# A Minibinder for a DUF952 Protein

The target is a DUF952 domain-containing protein from the Terrabacteria group.

Target sequence: MSVATGPAADERVTYLHLVPEPVWRANQREEYFPEAFDREGFIHCTIGDAELIAAANRFYVEDPRSFLVLTLDPARITSPVTIEDPRSVFPHIFGPLNRDAVIGTRRMSRDAGGTFLSIEPAGPMEQ

The binder is an 83-residue helical miniprotein that begins as: SEVARRAKAAFRRARERLLAQLGDGPEDRYLKKQVELKYLSAVLLINKAERRGDPEAARRHIERYGRVFEPAEEEVRAVVESR

The site consists of target loops and a short helical stretch. It presents aromatic rings, including F33, F37 and F94, among the acidic residues E30, E31, D38, E40 and E84. The binder meets it with helices 2 and 3.

All structures and binding outcomes here are computed predictions, not laboratory measurements. Each step makes substitutions in the template, meaning the best binder so far.

## Helix 2 and the target loops

Step 1 makes Q34R and S82A. On helix 2, Q34 rests against target F94, while S82 on helix 3 has no lasting contact. Carrying both substitutions, the modelled complex appears less stable than the template's. R34 only grazes F94, so poorer packing may contribute in this variant, although its effect cannot be separated from that of S82A.

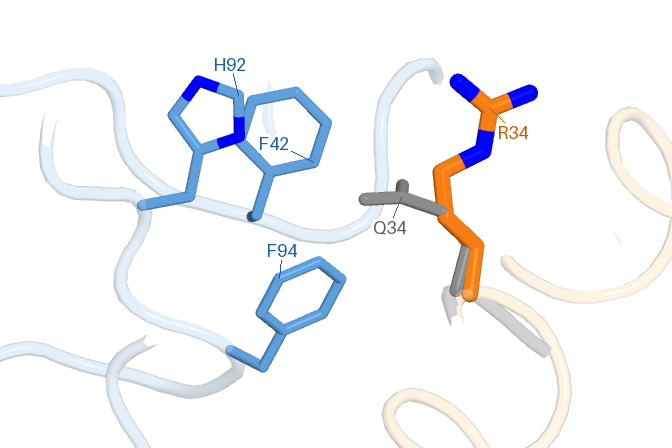
Q34R beside target F42, H92 and F94, with the old side chain gray, the new one orange and target residues blue. Each close-up shows one of several predicted models, with close polar atoms joined by dashes; the text follows the consensus of the predictions, so the two can differ.

Step 2 pairs L37F with R52K. L37 lies against target T82 and F94, and R52 forms salt bridges with target E30 and E31. Binding of this variant is expected to decrease. The new ring also reaches target P80, but K52 bridges only E30. Either the added bulk or the shorter basic side chain could be responsible.

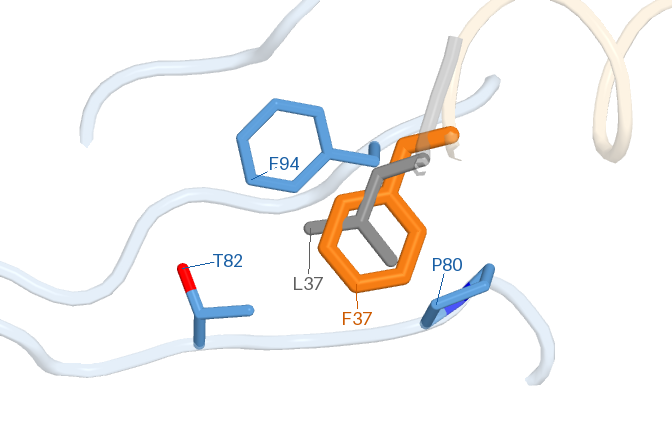
L37F with target P80, T82 and F94.

Step 3 combines K48R, E70K and S82A. K48 bridges target E30 and E31, while the other two residues make no steady contact. With these in place, the binder is predicted to underperform the template by a wide margin. R48 keeps only the E31 bridge, a modest change that does not readily explain so large a loss.

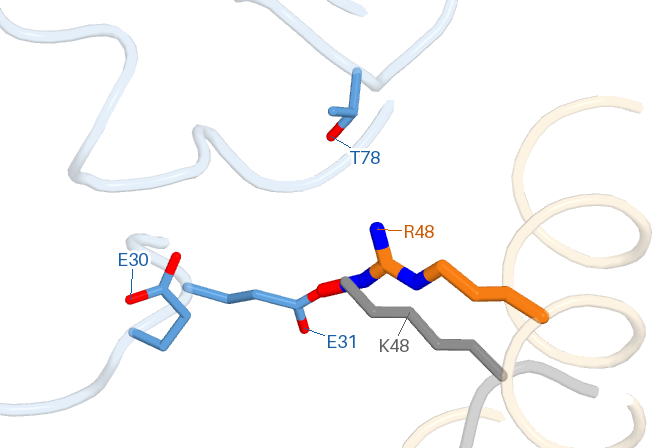
K48R near target E30, E31 and T78.

## Where the two helices meet the rim

Step 4 makes R52V and R64A. R52 pairs with target E30 and E31, while R64, on helix 3, lies across target F33 and F37 and bridges D38. Where both arginines are replaced, predicted affinity falls sharply. The binder can no longer be placed reliably on the target. Small neutral side chains plausibly sacrifice both charge pairing and coverage of the rings.

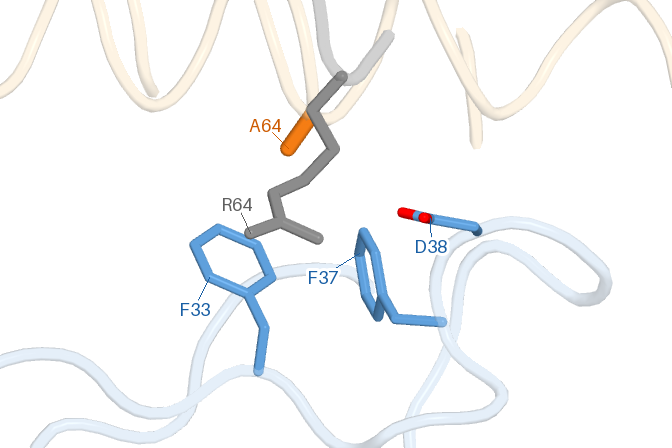
R64A with target F33, F37 and D38.

Step 5 introduces L44R, P71N and V79A. L44 brushes target P80, P71 leans on target R39, and V79 has no regular partner. Carrying these substitutions, the complex is predicted to be more stable, and this variant becomes the template.

R44 hydrogen-bonds to target S79, and N71 bonds to the backbone of target D38 while still meeting R39. Binder V68 gains contact with target G41, and binder L37 leaves target T82. The added hydrogen bonds may explain the gain, but no substitution can be credited alone.

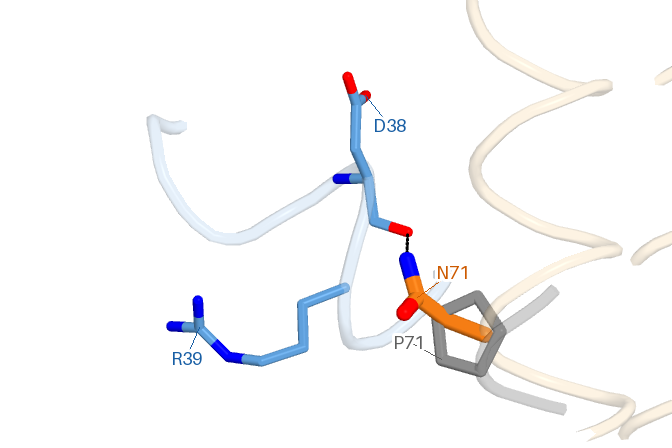
P71N beside target D38 and R39.

Step 6 makes Y30M and Q34R on helix 2, where Y30 touches target E84 and Q34 touches target F94. Binding is expected to increase, and both substitutions pass into the template.

M30 still meets E84. R34 now lies against target F42 and F94 and bridges E84, while binder K33 shifts from E84 to target T82. Arginine suits such a spot, since it can rest on aromatic rings while reaching a carboxylate. The same substitution lacks these contacts in step 1, so its value probably depends on its neighbours, perhaps including the more flexible M30.

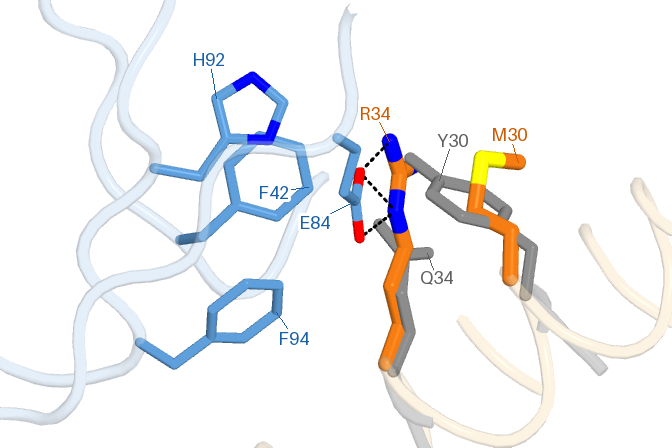
Q34R and Y30M with target F42, E84, H92 and F94.

## Along the target's short helix

Step 7 makes R67K and N71D. R67 packs against and bridges target D38, and N71 bonds to that residue's backbone and touches target R39. With the pair in place, the binder is predicted to underperform the template. K67 keeps its contacts, but D71 loses the hydrogen bond. Aspartate lacks the amide donor and brings negative charge near target D38 and E40, which may be the greater cost.

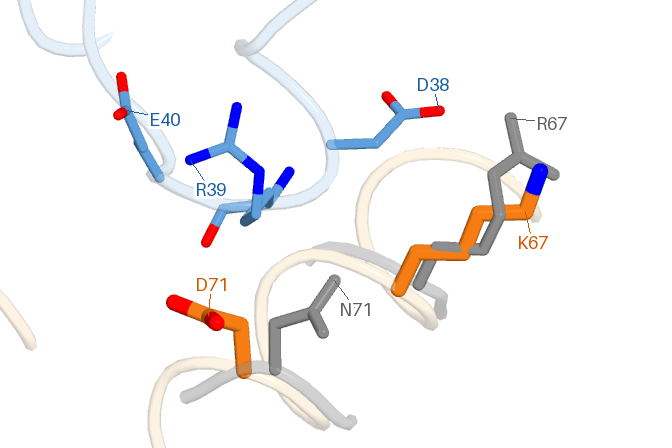
N71D and R67K near target D38, R39 and E40.

Step 8 combines K38R, G66A and N71G. K38 bonds to the backbone of target E40 and rests on target G41 and F94. G66 has no steady partner, and N71 engages target D38 and R39. Where these changes are made, predicted affinity is roughly preserved, and the template stays unchanged.

R38 retains the backbone bond and F94 contact, while G71 only skims R39. A new backbone hydrogen bond between binder V68 and target D38 may offset the lost asparagine bond. Target E30 also trades binder K48 and R52 for R60.

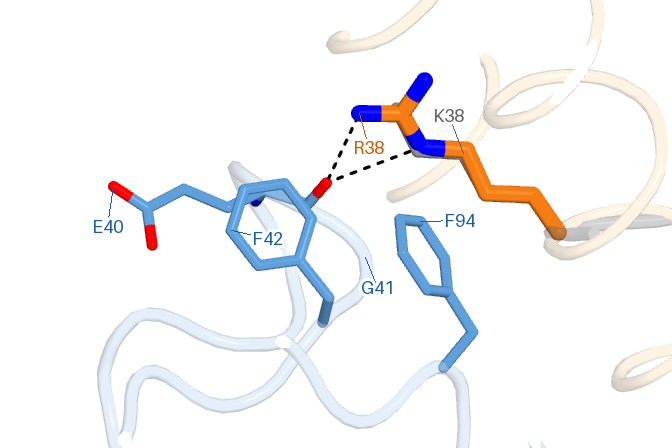
K38R with target E40, G41, F42 and F94.

## The aromatic surface and its neighbouring loops

Step 9 makes K38F, L45M and R64L. K38 engages target E40, G41 and F94, L45 rests on target F33 and P96, and R64 spans target F33, F37 and D38. Carrying all three, the modelled complex appears about as stable as before, and the template is kept.

F38 and L64 pack against the same residues as their predecessors, without the hydrogen bond or salt bridge. M45 meets target E31 and P96, and binder Y65 picks up target F33. Nonpolar packing seems able to compensate for lost polar contacts here.

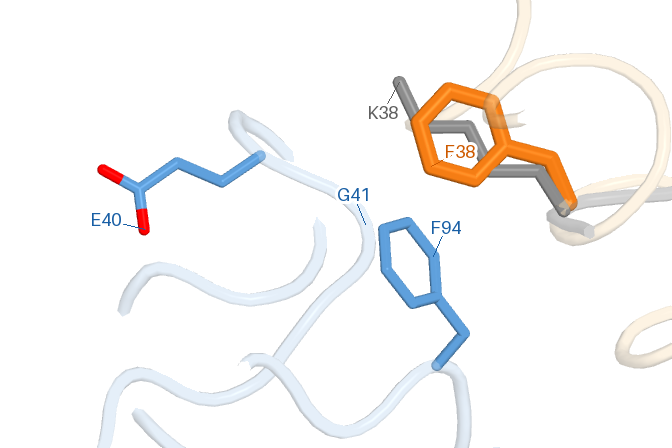
K38F beside target E40, G41 and F94.

Step 10 introduces K33I, L45D and R64I. K33 touches target T82, L45 covers target F33 and P96, and R64 spans target F33, F37 and D38. Binding is expected to decrease relative to the template. I33 loses steady contact, D45 keeps only P96, and I64 keeps the rings but not D38. Target E30 loses its bridges to binder K48 and R52. One likely burden is aspartate on a nonpolar patch near an acidic loop.

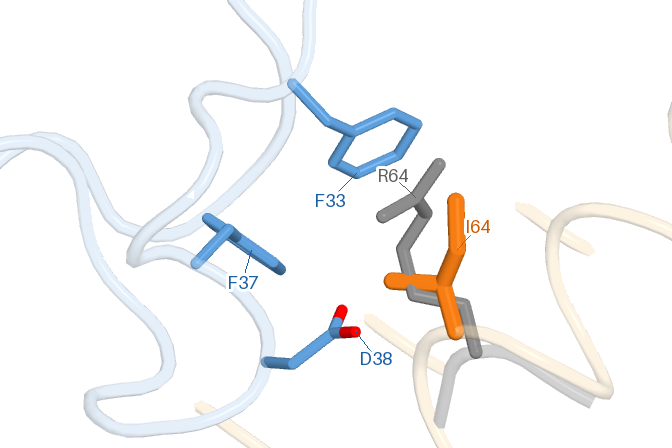
R64I with target F33, F37 and D38.

Step 11 pairs R44L with K48R. R44 bonds to target S79, and K48 bridges target E30 and E31. With both in place, the binder is predicted to roughly match the template, which is retained. L44 makes no lasting contact, and R48 bridges only E31. Neither lost interaction seems essential, which also cautions against blaming K48R alone for step 3.

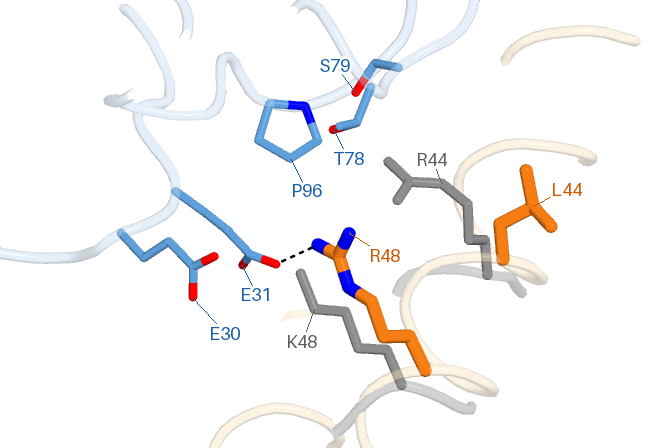
K48R and R44L near target E30, E31, T78, S79 and P96.

Step 12 makes K38R, L45F and R64S. K38 sits by target E40, G41 and F94, L45 by target F33 and P96, and R64 by target F33, F37 and D38. Where these are substituted, predicted affinity slips. R38 behaves as in step 8, F45 meets target E31 and P96, and S64 merely hydrogen-bonds to D38. Neither position 45 nor 64 now covers target F33, a plausible source of the decline.

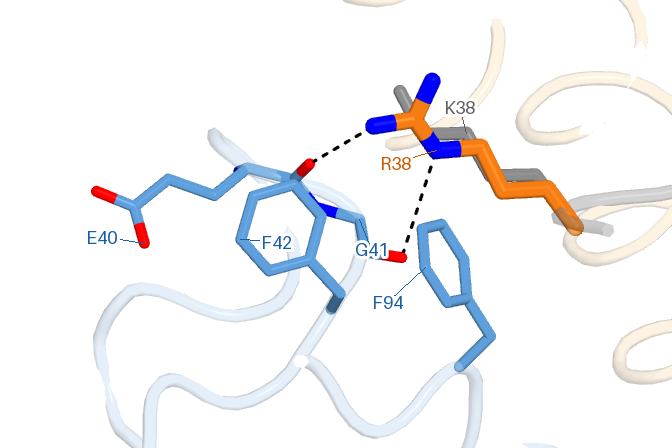
K38R beside target E40, G41, F42 and F94.

## Helix 3 across target F37 and D38

Step 13 makes M30K and V68N. M30 touches target E84, and V68 sits against target F37 and D38. Carrying these substitutions, the modelled complex appears far less stable than the template's. K30 scarcely reaches E84, and N68 bonds to the backbone of F37 and D38. Binder R34 loses target F42, and binder K38 loses target G41 and F94. A polar residue at 68 may trade a snug fit for hydrogen bonds that disturb packing elsewhere.

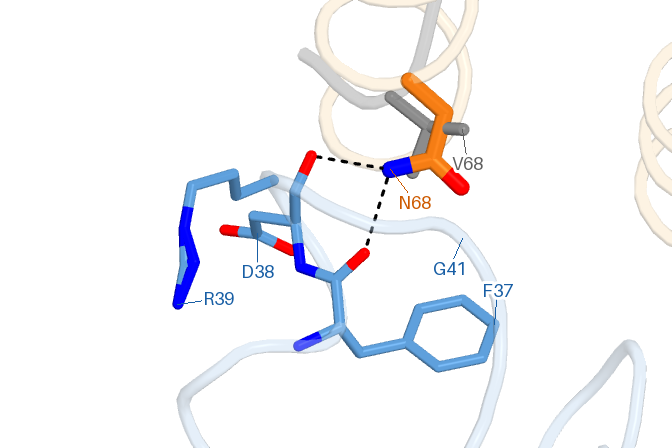
V68N with target F37, D38, R39 and G41.

Step 14 combines K33F, R64Y and R67H. K33 rests on target T82, both arginines bridge target D38, and R64 also covers target F33 and F37. Binding is expected to decrease greatly. No dependable arrangement of the complex emerges, so new contacts are unknown. Removing both positive partners of D38 while adding rigid rings is a possible cause.

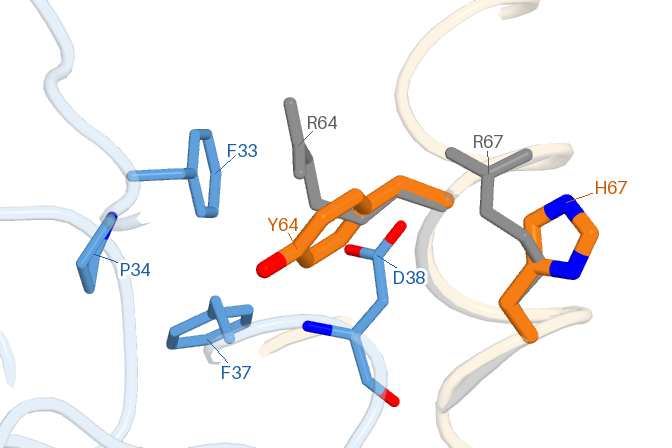
R64Y and R67H, laid onto the template's pose, near target F33, P34, F37 and D38.

Step 15 introduces K38L, R64A and V68I. K38 engages target E40, G41 and F94, R64 spans target F33, F37 and D38, and V68 shares the latter two. With these in place, the binder is predicted to fall far short of the template.

L38 keeps its packing but loses the backbone bond. A64 reaches only D38, and I68 lies along target D38 through G41, leaving F37. Since step 9 tolerates losing that backbone bond, reduced coverage of target F33 and F37 is the likelier explanation.

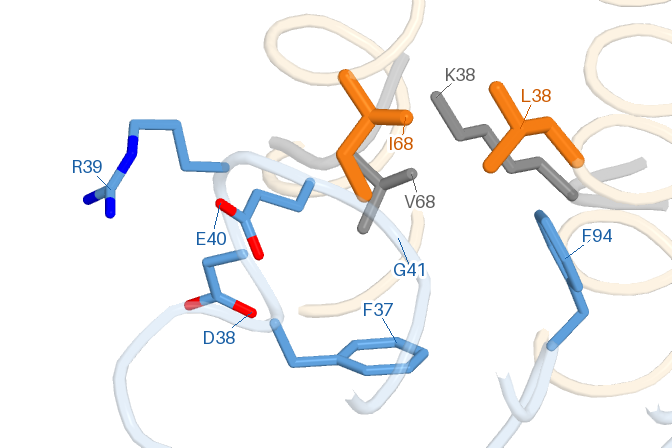
V68I and K38L with target F37, D38, R39, E40, G41 and F94.

Step 16 makes R64E and V68H. Both original residues contact target F37 and D38, and R64 also meets target F33. Where both are replaced, predicted affinity drops steeply, and the binder's placement becomes uncertain. Glutamate probably repels D38, while histidine may be too large and polar for valine's space.

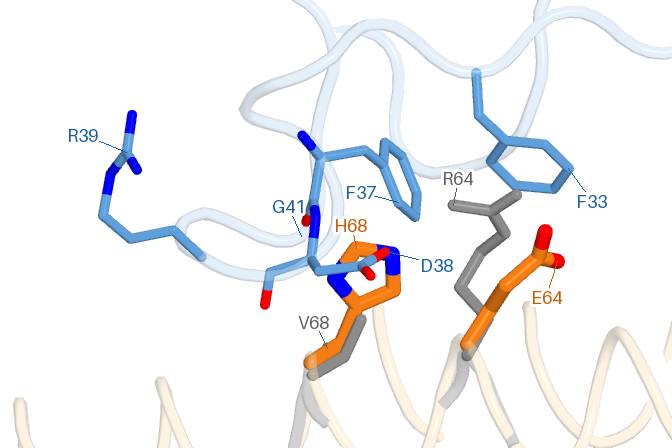
V68H and R64E, laid onto the template's pose, near target F33, F37, D38, R39 and G41.

## The whole interface

The best design is the template from step 6, carrying Y30M, Q34R, L44R, P71N and V79A. It is predicted to bind far better than the starting design, and its interface is modelled with confidence.

Final sequence: SEVARRAKAAFRRARERLLAQLGDGPEDRMLKKRVELKYLSAVRLINKAERRGDPEAARRHIERYGRVFENAEEEVRAAVESR

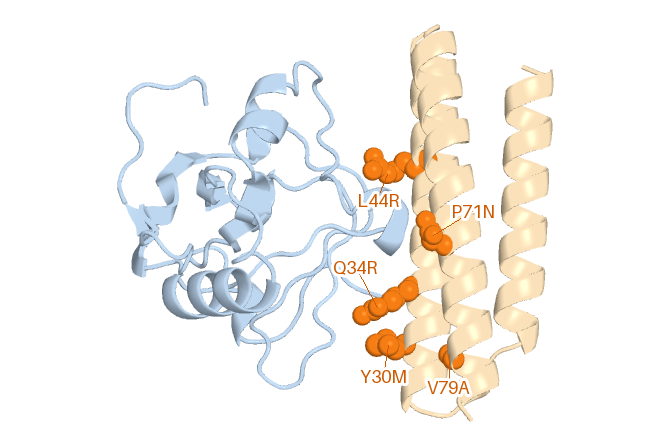
The final complex, with the target pale blue, the binder pale orange and side chains that differ from the start as orange spheres.

The predictions favor a binder that covers the target's aromatic rings and meets the surrounding acids with positive charge. On helix 2, they favor arginine at 34 alongside methionine at 30, engaging target F42, F94 and E84. Leucine suits 37, leucine or methionine suits 45, and basic residues at 48 and 52 face the acidic loop. Position 38 accepts lysine, arginine or phenylalanine against target F94.

On helix 3, they favor valine at 68 and a side chain at 64 that covers target F33 and F37, either arginine or, in one combination, leucine. Arginine at 67 supplies a partner for target D38. Hydrogen bonds from binder R44 and N71 accompany a gain, though each appears replaceable.

The predictions disfavor variants with acidic residues at 45, 64 or 71, small residues at 64, or polar or larger residues at 68. Because these substitutions always arrive with others, each preference remains an inference.